Researcher: The target is an ABM domain-containing protein from Actinomycetes: MSTERHIAIAQYRVKAGGEEKFKDVLRQHSATLRALGLITERPVEVFLGTERKLEGPFFVEIFEWAGGEEAVGLAHTHPQVTALWETIGELCEPRGGKPMFEFVGVAPLSLS

The starting nanobody, numbered sequentially along its chain, is: EVQLVESGGGLVQAGGSLRLSCVASGITFSRLIMAWYRQPPGNERDWVATIMTRSTKYADSVKGRFTVSRDNAKNTLYLQMNSLEPEDTATYYCWDQIRDIWGQGTLVTVSS

Predicted complex (target, then binder):
């Protein structure tokens, strides 16, 4: 069983009123990661959600890093990716003691 | 294997200063999005600050007193804490937000 957590669950706490611009930036984010070969062919999924006891737009993006740590490291240094993450940070806000956005690493688990 | 190791915690009198370090090993240091969190005794982890490429953001409770910086040549993130108060007593953690990797923490105790 693989213990590597290549799937990212990105959680974004978006400022009210910035939702449309944020969605445009997310389209660029997934397109850029794919064009650079940093994510797999797994479809990128995006959800609008809520957080218990917190008000404000909350988005979730799920994607899979190609090659795990190597892809993550390349993303950290790539100017197109880092510019997108900076813009995402400007559109987001800390909320309830939690950061503007965060990427949670997960791996598939079989429950047969 | 990527590891984050915090250091520099200790006992300090109220009004004093302390500088925490977070050293990354196993990869090129993530320069783009790193965060400091703290966990007061008996409480949940609270966000303290996030450093990005072009900006740094702080929790209201620490603005003006704490400063985050980094030294990429040493793969080190710093938290400079000034004008410390007993309420700053906590275990302080650094966090690689994109890789979802936490350090083990360093304890800061501020006495009155």
């Amino acid at each position: 069983m693989s213990t590597e957590r290549h799937i990212a669950i990105a959680q974004y706490r978006v400022k009210a009123g910035g939702e449309e611009k944020f969605k445009d930036v997310l389209r660029q984010h997934s397109a850029t990661l794919r064009a650079l070969g940093l994510i797999t062919e797994r479809p990128v999924e995006v959800f609008l959600g809520t957080e218990r006891k917190l008000e404000g737009p909350f988005f979730v993006e799920i994607f899979e890093w190609a090659g795990g740590e190597e892809a993550v490291g390349l993303a950290h240094t790539h100017p197109q990716v880092t510019a997108l993450w900076e813009t995402i940070g400007e559109l987001c806000e800390p909320r309830g003691g939690k950061p503007m956005f965060e990427f949670v690493g997960v791996a598939p688990l079989s429950l047969s | 294997e990527v590891q984050l190791v915090e250091s520099g915690g200790g006992l300090v009198q109220a009004g004093g200063s302390l500088r925490l370090s977070c050293v990354a090993s196993g990869i090129t240091f993530s320069r783009l999005i790193m965060a400091w969190y703290r966990q007061p005794p008996g409480n949940e982890r609270d966000w303290v600050a996030t450093i990005m490429t072009r900006s740094t953001k702080y929790a209201d409770s620490v603005k003006g007193r704490f400063t985050v910086s980094r030294d990429n040549a040493k793969n080190t993130l710093y938290l400079q804490m000034n004008s410390l108060e007993p309420e700053d007593t906590a275990t302080y953690y650094c966090w690689d937000q994109i890789r979802d990797i936490w350090g083990q923490g360093t304890l800061v105790t501020v006495s009155s």

Modeller: All structures and binding effects here are model predictions, and experiments might show otherwise.

Researcher: The first swap is R99→F in the binder's CDR3, where arginine touches target V72 and forms a salt bridge with E69. Is it likely to improve, impair or maintain binding?

Modeller: It likely maintains it, so the starting design stays. F99 finds no stable contact, while binder L32 gains a backbone hydrogen bond to target H76. The salt bridge seems dispensable.

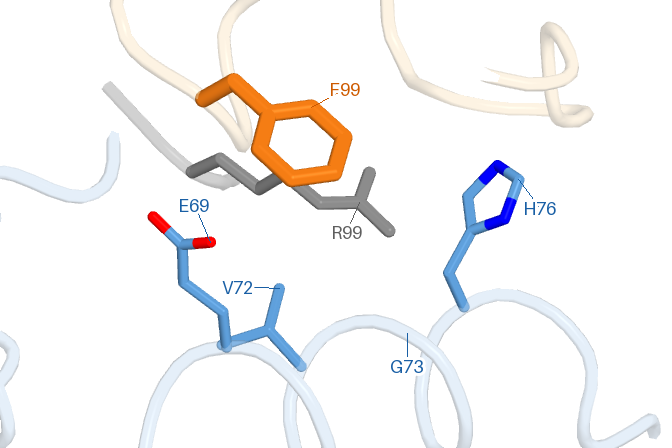
R99→F near target E69, V72 and H76, with the old side chain gray, the new one orange and target residues blue. These views use one predicted model apiece and draw its polar contacts as dashes; the text follows the consensus of the predictions, so the two can differ.

Researcher: Next is M52→Y + I98→V. In CDR2, M52 rests against target E86 and F101; in CDR3, I98 touches target H76, W85 and F103. Would it be true to say this impairs recognition?

Modeller: True, predicted recognition is impaired, and the pair is dropped. No reliable binding pose emerges, so contacts cannot tell us which swap is responsible.

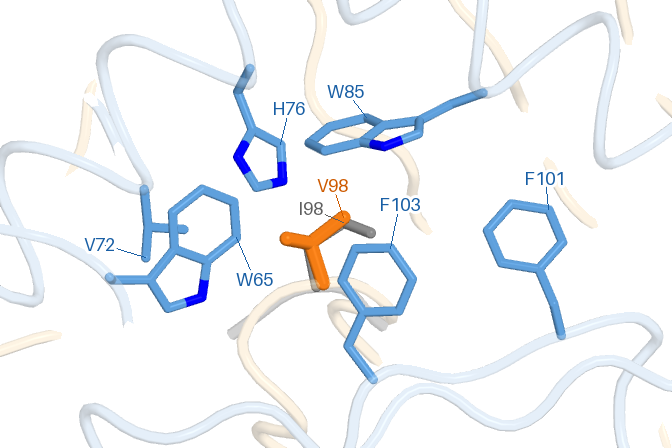
I98→V beside target H76, W85 and F103.

Researcher: Take I98→T + D100→S. Binder D100 touches target V104 and hydrogen-bonds to the G105 backbone. Does this retain, exceed or fall short of the starting design's binding?

Modeller: It is predicted to retain it, so neither swap is kept. T98 touches target V72 and hydrogen-bonds to H76, and S100 bonds to the F103 and G105 backbone. These polar contacts may just offset lost packing, including binder W95 against target E102.

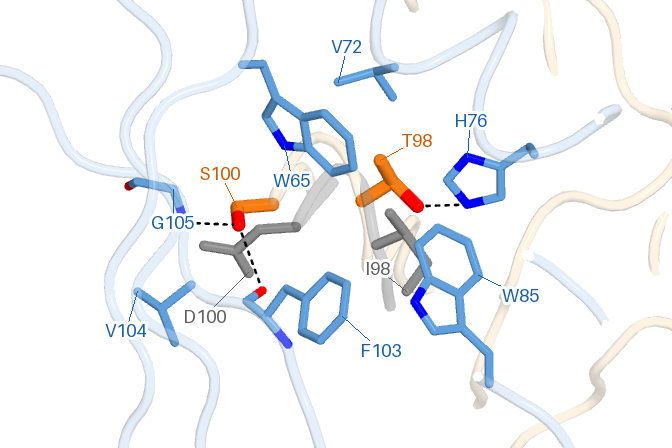
I98→T + D100→S near target H76, F103 and G105.

Researcher: Is binding enhanced by D100→L alone, replacing that hydrogen-bonding aspartate with a hydrophobic residue?

Modeller: No, predicted binding is essentially unaltered, and D100 stays. Leucine only grazes target F103 and G105, and binder W95 again loses its contact. The side-chain hydrogen bond apparently contributes little.

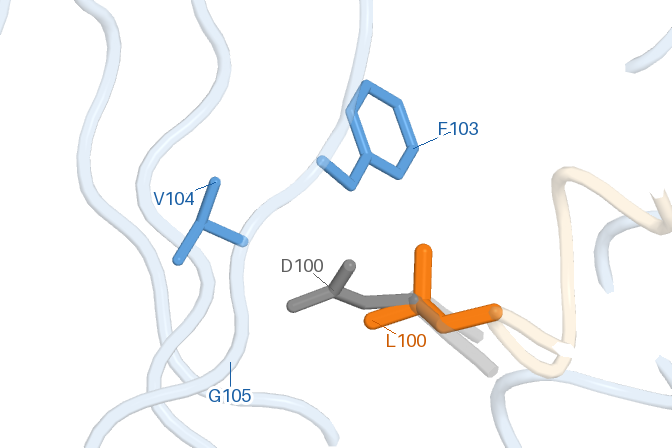
D100→L beside target F103, V104 and G105.

Researcher: In CDR2, T53 hydrogen-bonds through its backbone to target E86. What would you estimate for T53→V?

Modeller: It likely maintains binding and is not adopted. Valine has a similar shape and keeps the bond, which needs no hydroxyl. Binder R31 also gains a hydrogen bond to target T82, without overall benefit.

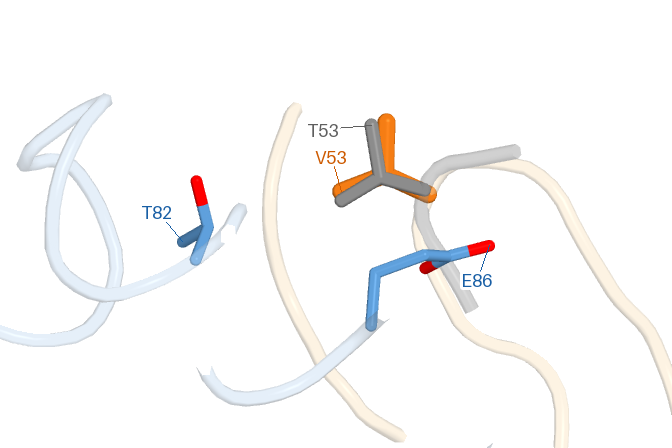
T53→V near target T82 and E86.

Researcher: Now I33→R + K57→I. I33 in CDR1 lies against target W85, and K57 in CDR2 against target M100. Suppose I say this impairs recognition?

Modeller: The prediction agrees, by a large margin, and the pair is discarded. There is no dependable pose. A charge beside the tryptophan could be costly, but so could a branched residue at 57.

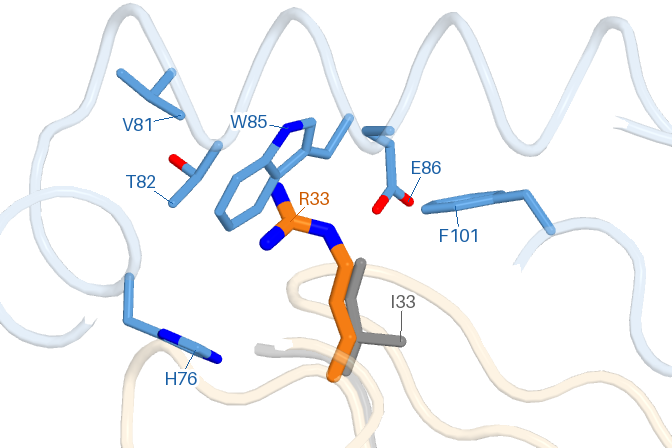
I33→R, laid onto the earlier design's pose, near target W85, E86 and F101.

Researcher: How does K57→A alone, trimming the lysine that touches target M100, compare with the starting design?

Modeller: It exceeds it in predicted binding and becomes the best design so far. A57 contacts both P94 and M100 in a target loop. The binder's framework loses Y37's contact with target P99 and W47's backbone bond to G97, and W95 leaves target E102. A small side chain probably fits this loop better than a long, charged one.

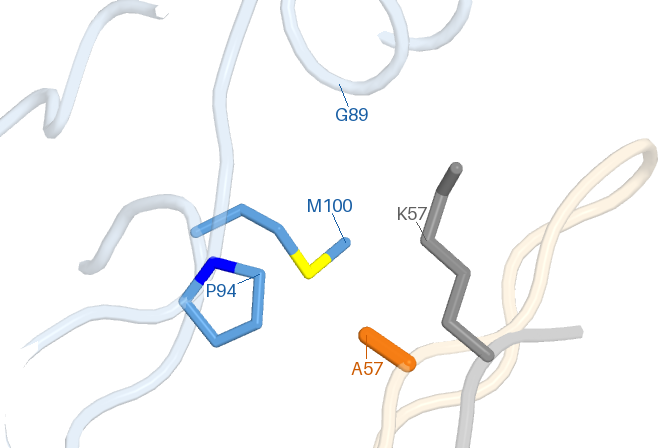
K57→A near target G89, P94 and M100.

Researcher: On that design, S30 in CDR1 touches target H76, and I98 touches target V72, H76 and W85. Does S30→T + I98→V enhance binding?

Modeller: No, the modelled binding is essentially unchanged, and we keep neither. T30 only brushes H76, while the shorter V98 loses V72 but holds H76 and W85. That tolerance points toward M52→Y as the trouble in round two, though the background differs.

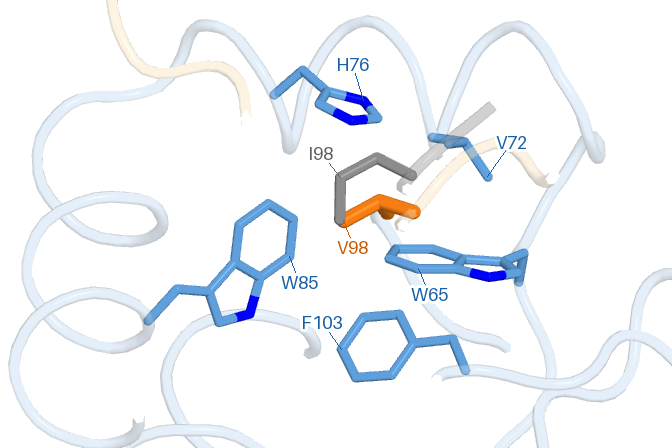
I98→V near target V72, H76 and W85.

Researcher: In CDR2, T50 sits against target M100, and Y58 skims target P94. Which way does T50→N + Y58→D go?

Modeller: It likely impairs binding greatly, so both are dropped. N50 scarcely reaches M100, and D58 has no lasting contact. More polar side chains may suit this methionine and proline surface poorly, though their effects cannot be separated.

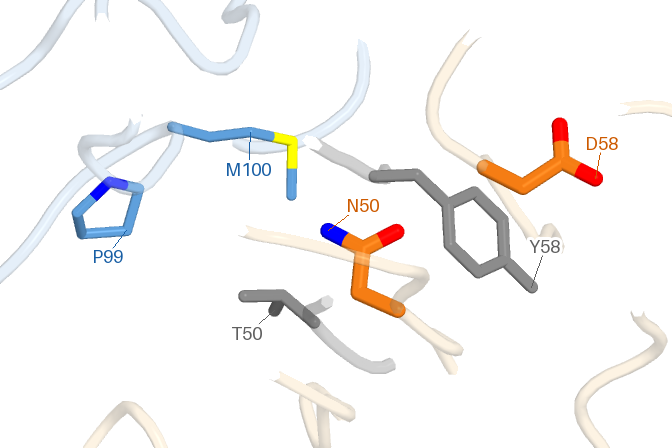
T50→N + Y58→D near target P99 and M100.

Researcher: L32 in CDR1 now touches target T82 and W85, and M52 touches target E86, G89, M100 and F101. L32→A + M52→F would impair recognition: true?

Modeller: Not true; predicted recognition stays steady, and the pair is not kept. F52 preserves the methionine's contacts, A32 just grazes target H76, and binder R31 picks up target P79. There seems to be room for a nonpolar ring at 52.

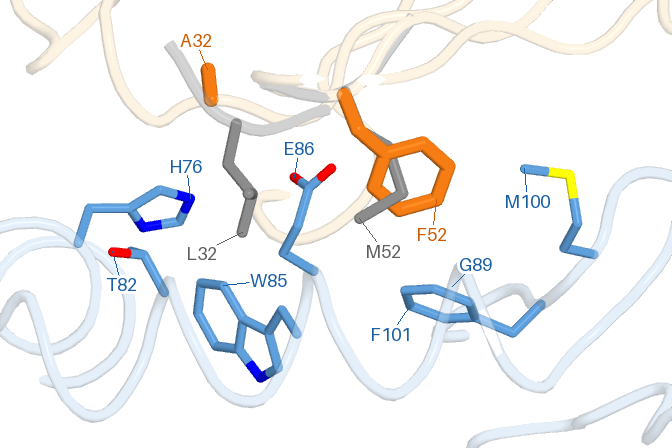
L32→A + M52→F near target W85, E86, M100 and F101.

Researcher: Consider A57→P + R99→K. A57 touches target P94 and M100, while R99 now lies against target H76 and hydrogen-bonds to it. Does this match, exceed or fall short of the best design so far?

Modeller: It falls far short in the prediction, with no credible pose, and is set aside. Position 99 tolerated phenylalanine earlier, so I suspect proline, which restricts the backbone and removes its amide hydrogen. That remains an inference.

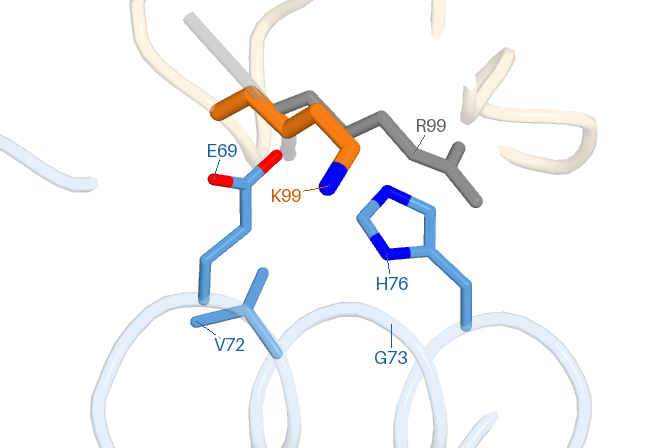
R99→K near target E69, V72 and H76.

Researcher: Is binding enhanced by M34→L + I98→M? M34 in CDR1 makes no steady target contact, and I98 touches target V72, H76 and W85.

Modeller: Yes, predicted binding is enhanced, making this the best design so far. M98 keeps H76 and W85 and trades V72 for F103, while binder R99 stops packing against H76. Flexible methionine may fit among these rings better. L34 still makes no contact but could act through the fold, so neither swap gets sole credit.

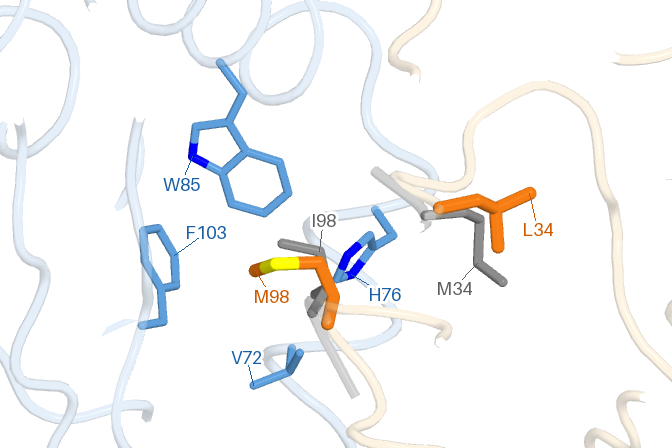
M34→L + I98→M, with target H76, W85 and F103.

Researcher: A57 still touches target P94 and M100, and Q97 in CDR3 only brushes target F101 and E102. What is your estimate for A57→G + Q97→E?

Modeller: It likely improves binding, and both swaps join the best design so far. The pose shifts: E97 hydrogen-bonds to target H76, G57 only skims the loop, and binder M98 leaves target W85 and F103. Glutamate is a good acceptor for histidine, and glycine may allow the repositioning, but neither is isolated.

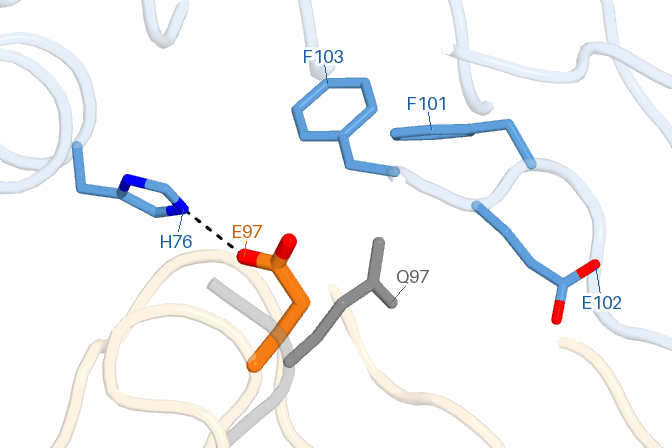
Q97→E near target H76, F101, E102 and F103.

Researcher: M52 now touches target E86, G89 and F101, and T53 holds E86 through packing and both backbone and side-chain hydrogen bonds. Is it true that M52→Y + T53→S impairs recognition?

Modeller: True, predicted recognition is severely impaired, so we keep neither. Y52 touches target W85 and F101 instead. Binder residues 53 and 54 both lose their backbone bonds to E86, although S53 keeps a side-chain bond and R54 gains a salt bridge to it. Since phenylalanine was tolerated, tyrosine's hydroxyl may be unsettling the loop, but serine could contribute.

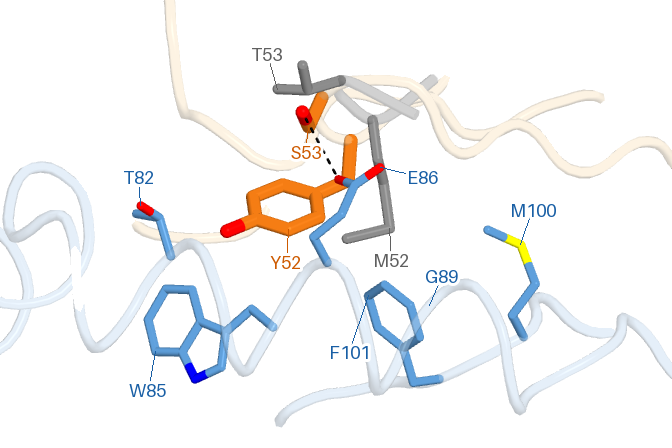
M52→Y + T53→S near target W85, E86 and F101.

Researcher: With T53 holding target E86 and G57 skimming target P94 and M100, how does T53→N + G57→L compare with the best design so far?

Modeller: Its predicted binding falls well short, and it is dropped. N53 keeps only the backbone bond to E86, and L57 meets M100 in a shifted pose. Binder W47 loses target K98 and P99, and T50 loses M100, despite new CDR3 contacts. Leucine's bulk may push the binder off this loop, though asparagine's part is unresolved.

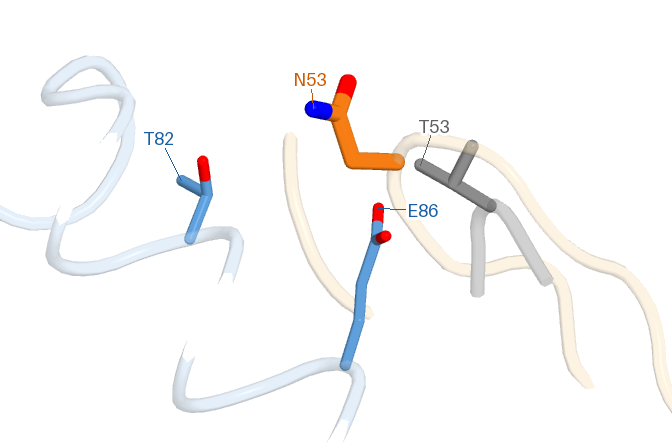
T53→N near target T82 and E86.

Researcher: Does G57→R + Y58→H enhance binding? G57 lightly touches target P94 and M100, and Y58 grazes P94.

Modeller: No, predicted binding is greatly diminished, and the pair is rejected. R57 touches M100 and bonds to the target's G89 backbone, and binder W47 and S55 gain hydrogen bonds. But H58 has no steady contact, and binder R54 loses its salt bridge to target E90. Crowding at 57 or losing the tyrosine could outweigh the added bonds.

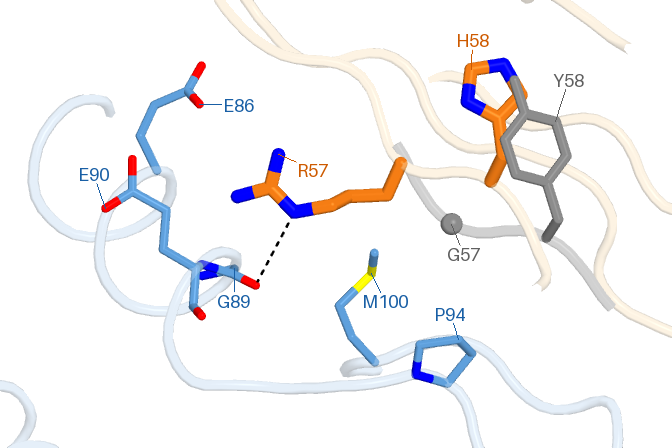
G57→R + Y58→H near target G89, E90, P94 and M100.

Researcher: Which design is best overall?

Modeller: The one from round thirteen, carrying M34→L + K57→G + Q97→E + I98→M. It is predicted to bind far better than the start, with a confidently modelled interface: EVQLVESGGGLVQAGGSLRLSCVASGITFSRLILAWYRQPPGNERDWVATIMTRSTGYADSVKGRFTVSRDNAKNTLYLQMNSLEPEDTATYYCWDEMRDIWGQGTLVTVSS

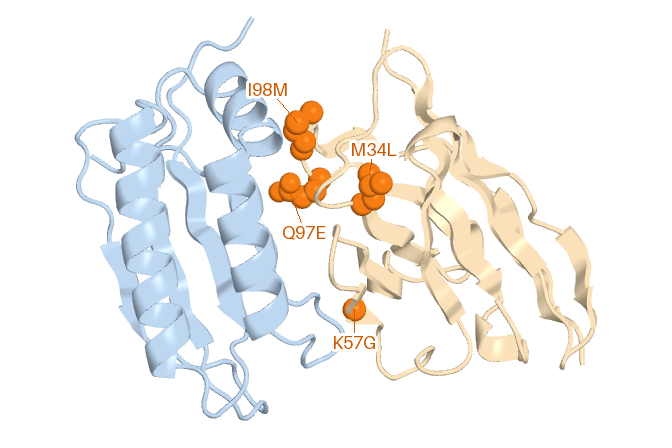
The final complex, target pale blue and binder pale orange, with side chains that differ from the start as orange spheres.

Researcher: What does this target want from a binder?

Modeller: The predictions favor a CDR2 that holds the target's helical E86 through the backbone at 53 and 54, with R54 pairing with target E90. They favor methionine or phenylalanine at 52 by target F101, and W47 and T50 against the target loop from P94 to M100. Binder L32 and I33 add nonpolar contact with target W85 and F101, respectively. At target H76, the favored design offers an acceptor, E97, and a flexible hydrophobic residue, M98. Positions 99 and 100 appear permissive.

Keep binder position 57 small: alanine there is the only gain traced to a single swap. The predictions discourage bulk or proline at 57, tyrosine at 52, arginine at 33, asparagine at 50 and replacing Y58, though all that evidence comes from paired swaps.